The target is 2-amino-4-hydroxy-6-hydroxymethyldihydropteridine diphosphokinase from Chloroflexota: MDQSVEITLALGTNIGNKLQNLLSCLECINEQIGPIHKMSSIYQTEPWGNPNQDQFYNMVISGGTHLSPLALLRSLKNIETDLGRVTTEERYQPRIIDIDIIYYGNASINLSEPDLTIPHPFLQDREFVLIPLKEIQPLKLHPLLKYLPSELLNLLGEHPQTDIIMSSSGLINLQNS

The starting design is a 72-residue minibinder: MKFEEPRTFTLIFKAVGSDKEDQVSFIVESTEDLKIQIFNFFRGEASEETILEVYQTFLENGEEIVMTIPMN

Here is the predicted structure of the unmutated complex.
């Protein structure tokens, strides 16, 4: 059976034009990884009024890919690098965008060189992953922990306030314009 | 074959075009799941010479037990 695998990716950015960084990343993913099936809203962990420079915008997407896990990792690393190269010197460069593989179908994979762990080893500890994940894949069980996103979020307990910066419908409208 | 509890299988392999051995681990609930995860990991690129060694690990009384799977 030569069909695509459903993947789940977490995107984060805390530098520069954060919205544009996410939009550029989504474009690269659609072109290089595969079709995007669902996009969460864009979230900010802390309330309005804090400096943008230190806060992350976070979102989660799902999509299909024909890439192997290792090829996927390499392609995502290339996207991170390409987006980081746009503006500055090459000496030492913080990444403009972080892309984490959350799920690759129902696989559980541990590879040490290069470092690749799927499901993402810390997703259950990160409200900025769990909240947008709950939005787009509310019925997706964690392949190892066997909990839904809502159940993982409950187990995490108290977490910082998160706010929606742009809704998923707003993102779809923006891309269609 | 479905396992009573999830098991970790580790493959020692050579990636296509590499002379270096690597390893990857899968946590699986059945032999069918293992086959699917191996297929997805290599996406049909593996030959018989790609996978060099297979072993499984599991915890017994909090201690890791390793059992090598014969390839022959």
């Amino acid at each position: 059976m030569d069909q695509s695998v459903e993947i789940t990716l977490a995107l984060g950015t805390n530098i520069g034009n954060k919205l544009q960084n996410l939009l550029s990343c989504l474009e690269c993913i659609n072109e290089q990884i595969g079709p995007i099936h669902k996009m969460s809203s864009i979230y900010q962990t802390e309330p309005w009024g804090n400096p943008n420079q230190d806060q992350f915008y976070n979102m989660v997407i799902s999509g299909g890919t024909h890439l192997s896990p290792l090829a996927l990792l390499r392609s995502l690393k290339n996207i991170e690098t390409d987006l980081g190269r746009v503006t500055t010197e090459e000496r030492y460069q913080p990444r403009i965008i972080d892309i984490d593989i959350i799920y690759y179908g129902n696989a559980s994979i541990n590879l040490s060189e290069p470092d690749l762990t799927i499901p993402h080893p810390f997703l259950q500890d990160r409200e900025f992953v769990l909240i947008p994940l709950k939005e787009i894949q509310p019925l997706k069980l964690h392949p190892l922990l066997k909990y839904l996103p809502s159940e993982l979020l409950n187990l995490l307990g108290e977490h910082p306030q998160t706010d929606i910066i742009m809704s998923s419908s707003g993102l779809i409208n923006l891309q269609n314009s | 074959m479905k396992f009573e509890e999830p098991r970790t299988f580790t493959l020692i392999f050579k990636a296509v075009g590499s002379d270096k051995e690597d390893q990857v681990s899968f946590i699986v609930e059945s032999t069918e799941d293992l086959k699917i995860q191996i297929f997805n990991f290599f996406r049909g690129e593996a030959s018989e010479e790609t996978i060099l060694e297979v072993y499984q690990t599991f915890l017994e009384n909090g201690e890791e037990i390793v059992m090598t799977i014969p390839m022959n």

The site on the target includes a strand running from S108 to L111, the loops beside it, a helical patch bearing P69, L70 and R74, and the N-terminal residues D2 and Q3. All structures and outcomes here are computed, not measured. Each design modifies the baseline, meaning the best design so far.

Problem: The starting binder has no reliable placement on the target, so its loop residue R43 has no assignable partners. What does R43->N do?

Solution: The design ranks lower. Its placement is also uncertain, so contacts cannot explain why.

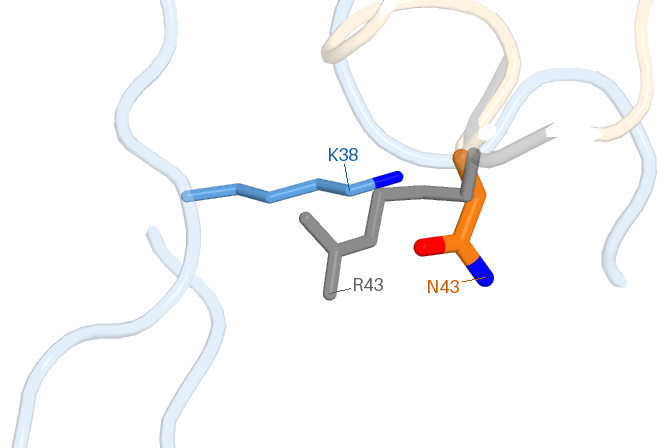
R43->N near target K38, with the old binder overlaid on the new pose, the old side chain gray, the new one orange and target residues blue. Dashes in these pictures mark polar contacts in a single prediction; some don't hold up in repeat predictions, and the text doesn't count them.

Problem: Binder A15 and I27, in the first and second strands, likewise lack known partners. How do A15->L and I27->T fare together?

Solution: The pair is predicted to be harmful. No convincing binding mode appears, and neither replacement can be singled out.

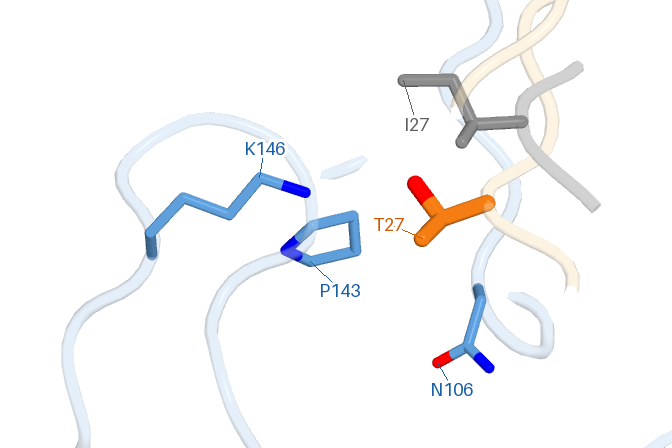
I27->T near target N106, P143 and K146, with the old binder overlaid on the new pose.

Problem: With contacts still undefined, what follows from Q23->M and F26->W in the binder's second strand, plus R43->Q in its loop?

Solution: This is a poorer predicted binder, again too uncertainly placed to interpret.

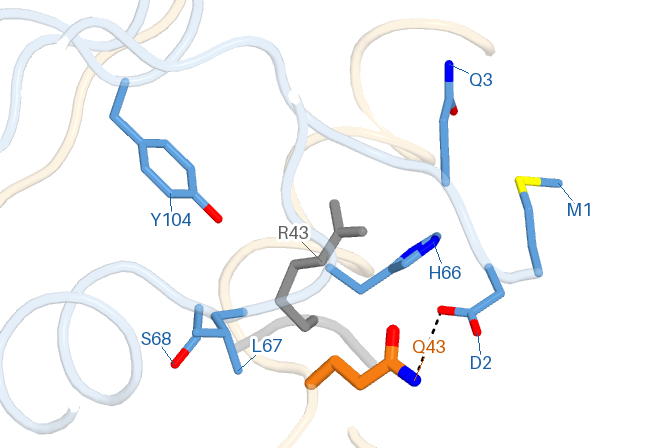
R43->Q with nearby target residues, including D2, Q3, H66 and S68.

Problem: Binder K20 lies in a loop and F26 and I27 in the second strand, all without established partners. What about K20->Y, F26->Q and I27->F?

Solution: Predicted affinity falls, and the docking stays unresolved. The starting sequence remains the baseline.

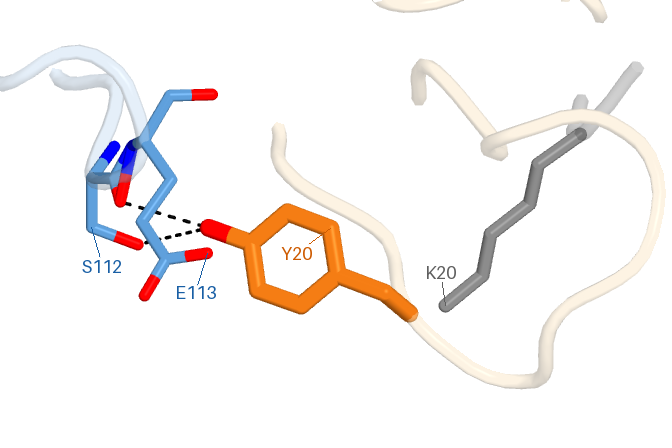
K20->Y near target S112 and E113, with the old binder overlaid on the new pose.

Problem: V28->A and I36->T shrink hydrophobic side chains in the binder's second strand and first helix, neither with known target contacts. Does the ranking move?

Solution: The design ranks higher and becomes the baseline. The binder now has a credible pose, although neither A28 nor T36 consistently touches the target. The effect may be indirect, through the binder's own packing.

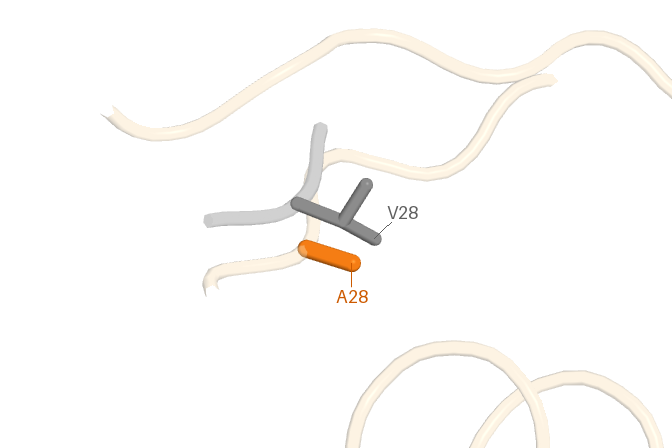
V28->A, with no target residue close enough to draw.

Problem: Binder R43 now forms a salt bridge with target D2, hydrogen-bonds to the Q3 backbone and rests against L67 and S68. What does R43->G do?

Solution: It is inferior by the score, and the pose becomes uncertain. Glycine removes the charged side chain and loosens the loop, either of which could cost the binder an anchor.

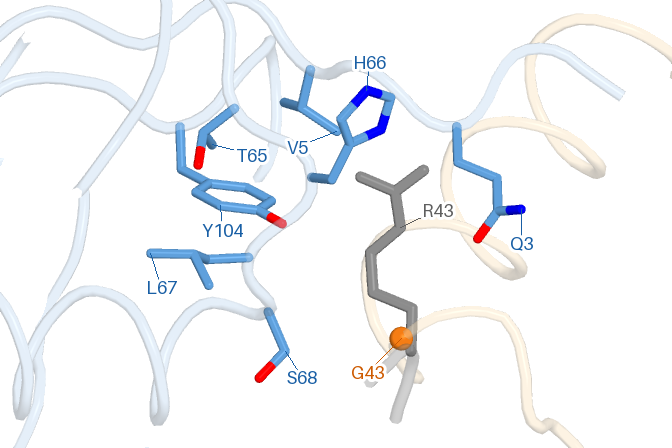
R43->G with nearby target residues, including Q3, H66, L67 and S68.

Problem: Binder V24, in the second strand, lies against target L111. How does V24->L fare?

Solution: Predicted affinity falls sharply, and no dependable pose remains. Leucine may be too long for this space, and it lacks the beta branching that suits valine to a strand.

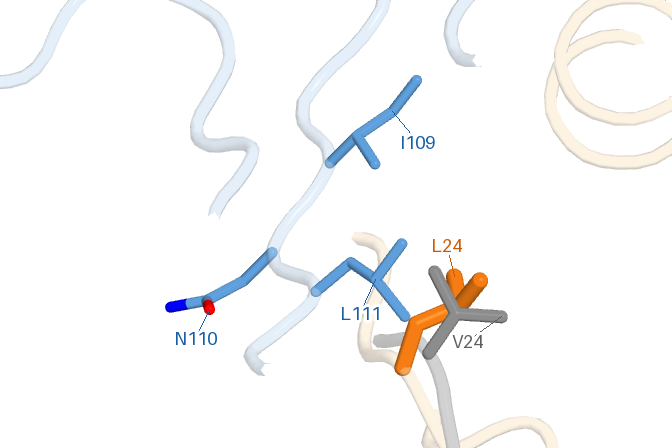
V24->L near target I109, N110 and L111, with the variant overlaid on the earlier pose.

Problem: In the same binder strand, Q23 grazes target L111, while I27 pairs backbones with target S108 and contacts both S108 and L144. What do Q23->K and I27->T bring?

Solution: The design ranks far higher, and both replacements carry forward. K23 only brushes target N110, L111 and S112. T27 keeps the backbone bond and the L144 contact, while binder F41 loses contact with target I109. These changes do not explain so large a gain, and neither replacement can claim it alone.

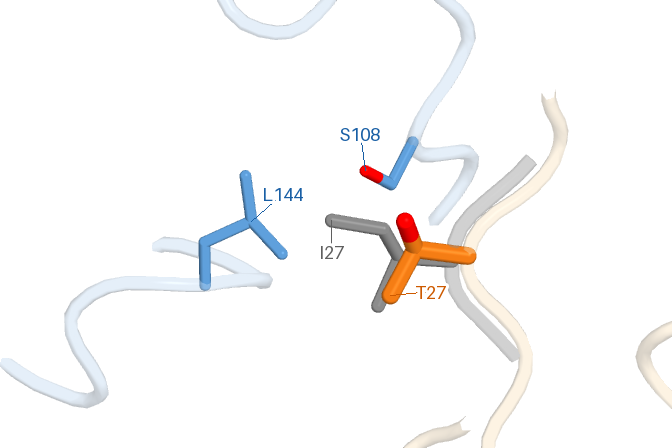
I27->T beside target S108 and L144.

Problem: Binder Y55, in the second helix, has no persistent target contact. Does removing its hydroxyl with Y55->F matter?

Solution: Predicted affinity rises, giving a new baseline. F55 also stays off the target, but the pose shifts. Binder F13 now meets target L111, and binder K20 meets S112 and E113. Binder V24 leaves L111, and the backbone bonds from binder S25 and T27 to target N110 and S108 disappear. A more hydrophobic ring may repack the binder and so reposition its strand.

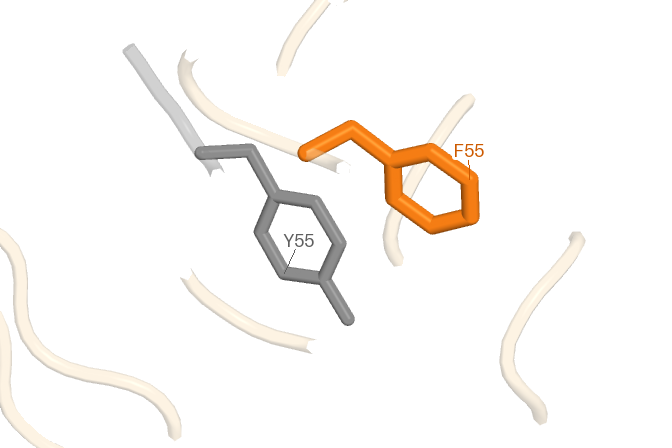
Y55->F, with no target residue near enough to show.

Problem: Binder D22, in the second strand, touches target L111 and hydrogen-bonds to both the backbone and side chain of S112. What happens when D22->N removes its charge?

Solution: The replacement is predicted to be harmless but no real help, so the baseline stays. N22 merely skims target E113, and the pose moves. Binder K23 trades its backbone bond with target N110 for bonds to S112, binder V24 replaces F13 against target L111, and binder K20 leaves S112. The gains may offset the losses.

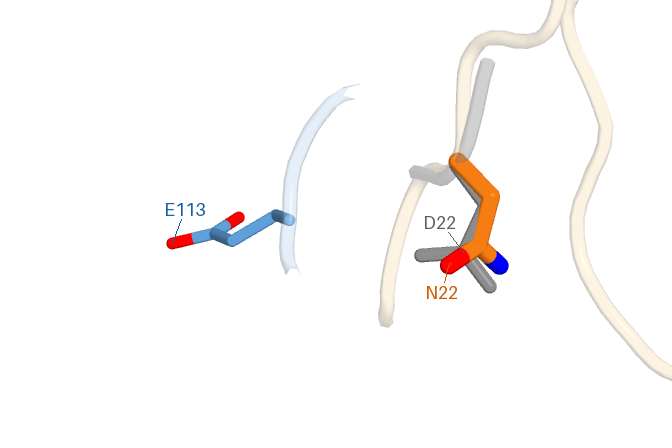
D22->N near target E113, with the old binder overlaid on the new pose.

Problem: Binder F41, in the first helix, sits against target P69, I109 and L111. How does F41->M compare?

Solution: It is a better predicted binder and becomes the baseline. M41 keeps P69 and I109 but not L111, and binder V24 gains contact with I109. Flexible methionine may let neighbouring side chains settle around this hydrophobic patch.

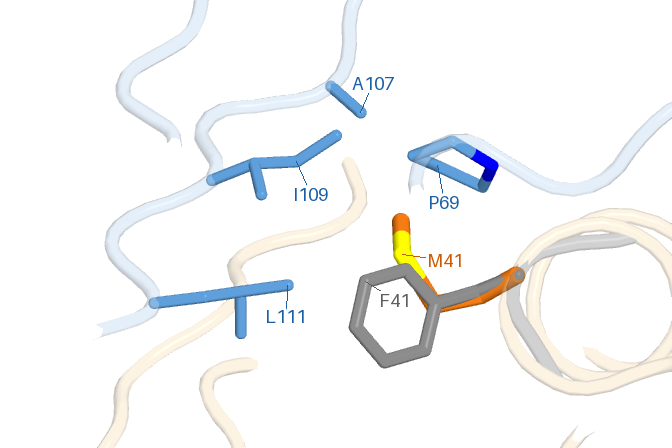
F41->M among target P69, A107, I109 and L111.

Problem: Binder T27 lightly touches target N106, M41 contacts target P69 and I109, and T57 in the second helix has no regular partner. What comes of T27->I, M41->F and T57->N?

Solution: The combination is superior by the score, and all three are kept. I27 nestles against target N106 and P143, F41 regains L111, and binder V24 loses I109. Fuller nonpolar contact at position 27 may contribute, but no replacement is isolated. In particular, this does not show that phenylalanine beats methionine, which ranks higher in the direct comparison.

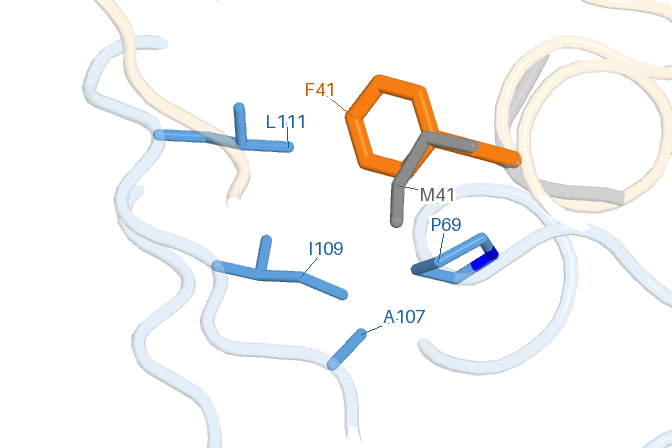
M41->F among target P69, A107, I109 and L111.

Problem: Binder loop residue E21 just reaches target S112, and strand residue S25 pairs backbones with target S108. What is the effect of E21->F with S25->D?

Solution: The design ranks lower. F21 still hardly meets S112, while D25 keeps the backbone bond and adds packing against S108. Binder K20 loses target S112, and binder I27 loses N106. Those losses may matter, as may aspartate's poor fit to strands.

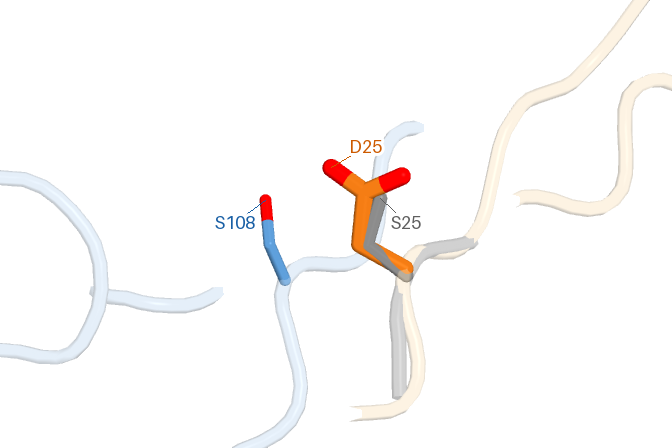
S25->D beside target S108.

Problem: Binder E21 grazes target S112, while E45, in another loop, hydrogen-bonds to target S68, touches L70 and forms a salt bridge with R74. How do E21->R and E45->L fare?

Solution: Predicted affinity falls. R21 makes no lasting contact, and L45 retains only L70. Losing the carboxylate's polar interactions is a plausible cause, though R21 may share responsibility.

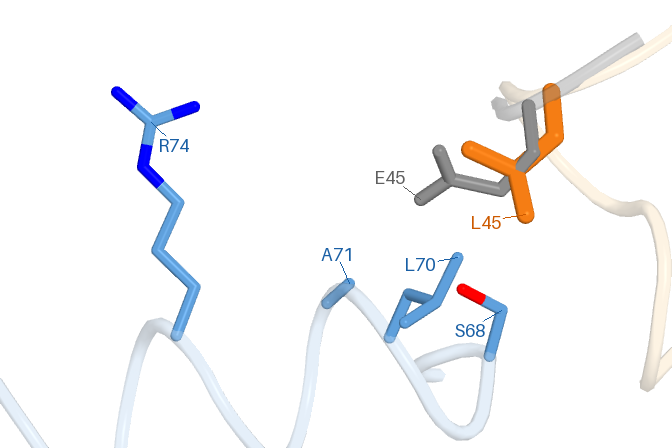
E45->L near target S68, L70, A71 and R74.

Problem: Binder R43 forms a salt bridge with target D2 and bonds to the H66 backbone, while I51 and N57 in the second helix lack steady target partners. What do R43->K, I51->A and N57->D do?

Solution: The ranking is essentially unchanged, and the baseline stands. K43 loses the salt bridge but keeps the H66 bond, and its backbone bonds to target S68, perhaps in compensation. A51 and D57 remain out of steady contact.

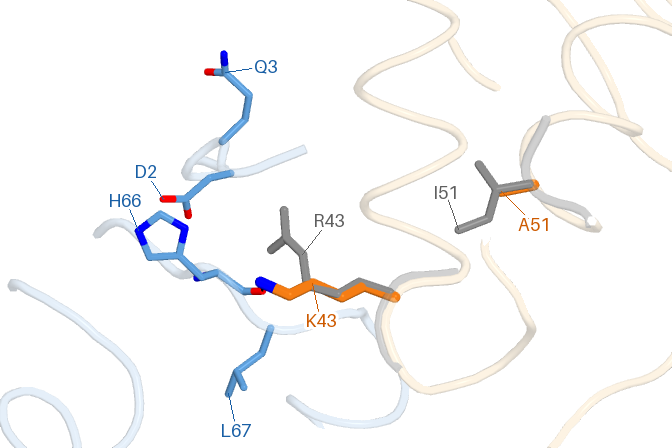
R43->K and I51->A, shown with target D2, Q3, H66 and L67.

The best design overall ranks far above the start and carries Q23->K, V28->A, I36->T, Y55->F and T57->N: MKFEEPRTFTLIFKAVGSDKEDKVSFIAESTEDLKTQIFNFFRGEASEETILEVFQNFLENGEEIVMTIPMN

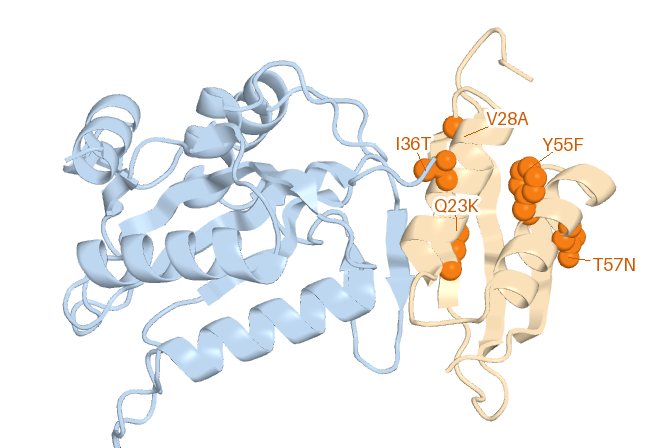
The final complex, with the target pale blue, the binder pale orange and side chains that differ from the start as orange spheres.

The predictions favor a binder strand paired with the target's strand, here through the backbones of binder K23 and S25 with target N110 and S108. Nonpolar side chains surround this pairing: binder F13 on target L111, binder I27 on N106 and P143, and methionine or phenylalanine at binder position 41 on P69 and I109.

At the edges, they favor polar groups: glutamate at binder 45 facing target S68 and R74, and a long basic residue at binder 43 reaching the target's H66 backbone. Binder K20 and D22 meet the target's S112 loop, although the charge at 22 appears dispensable. Positions away from the interface also count, with phenylalanine preferred to tyrosine at binder 55, and A28 and T36 favored as a pair.

In the backgrounds tried, the predictions argue against leucine at binder 24, glycine at 43, and the combinations F21 with D25 and R21 with L45.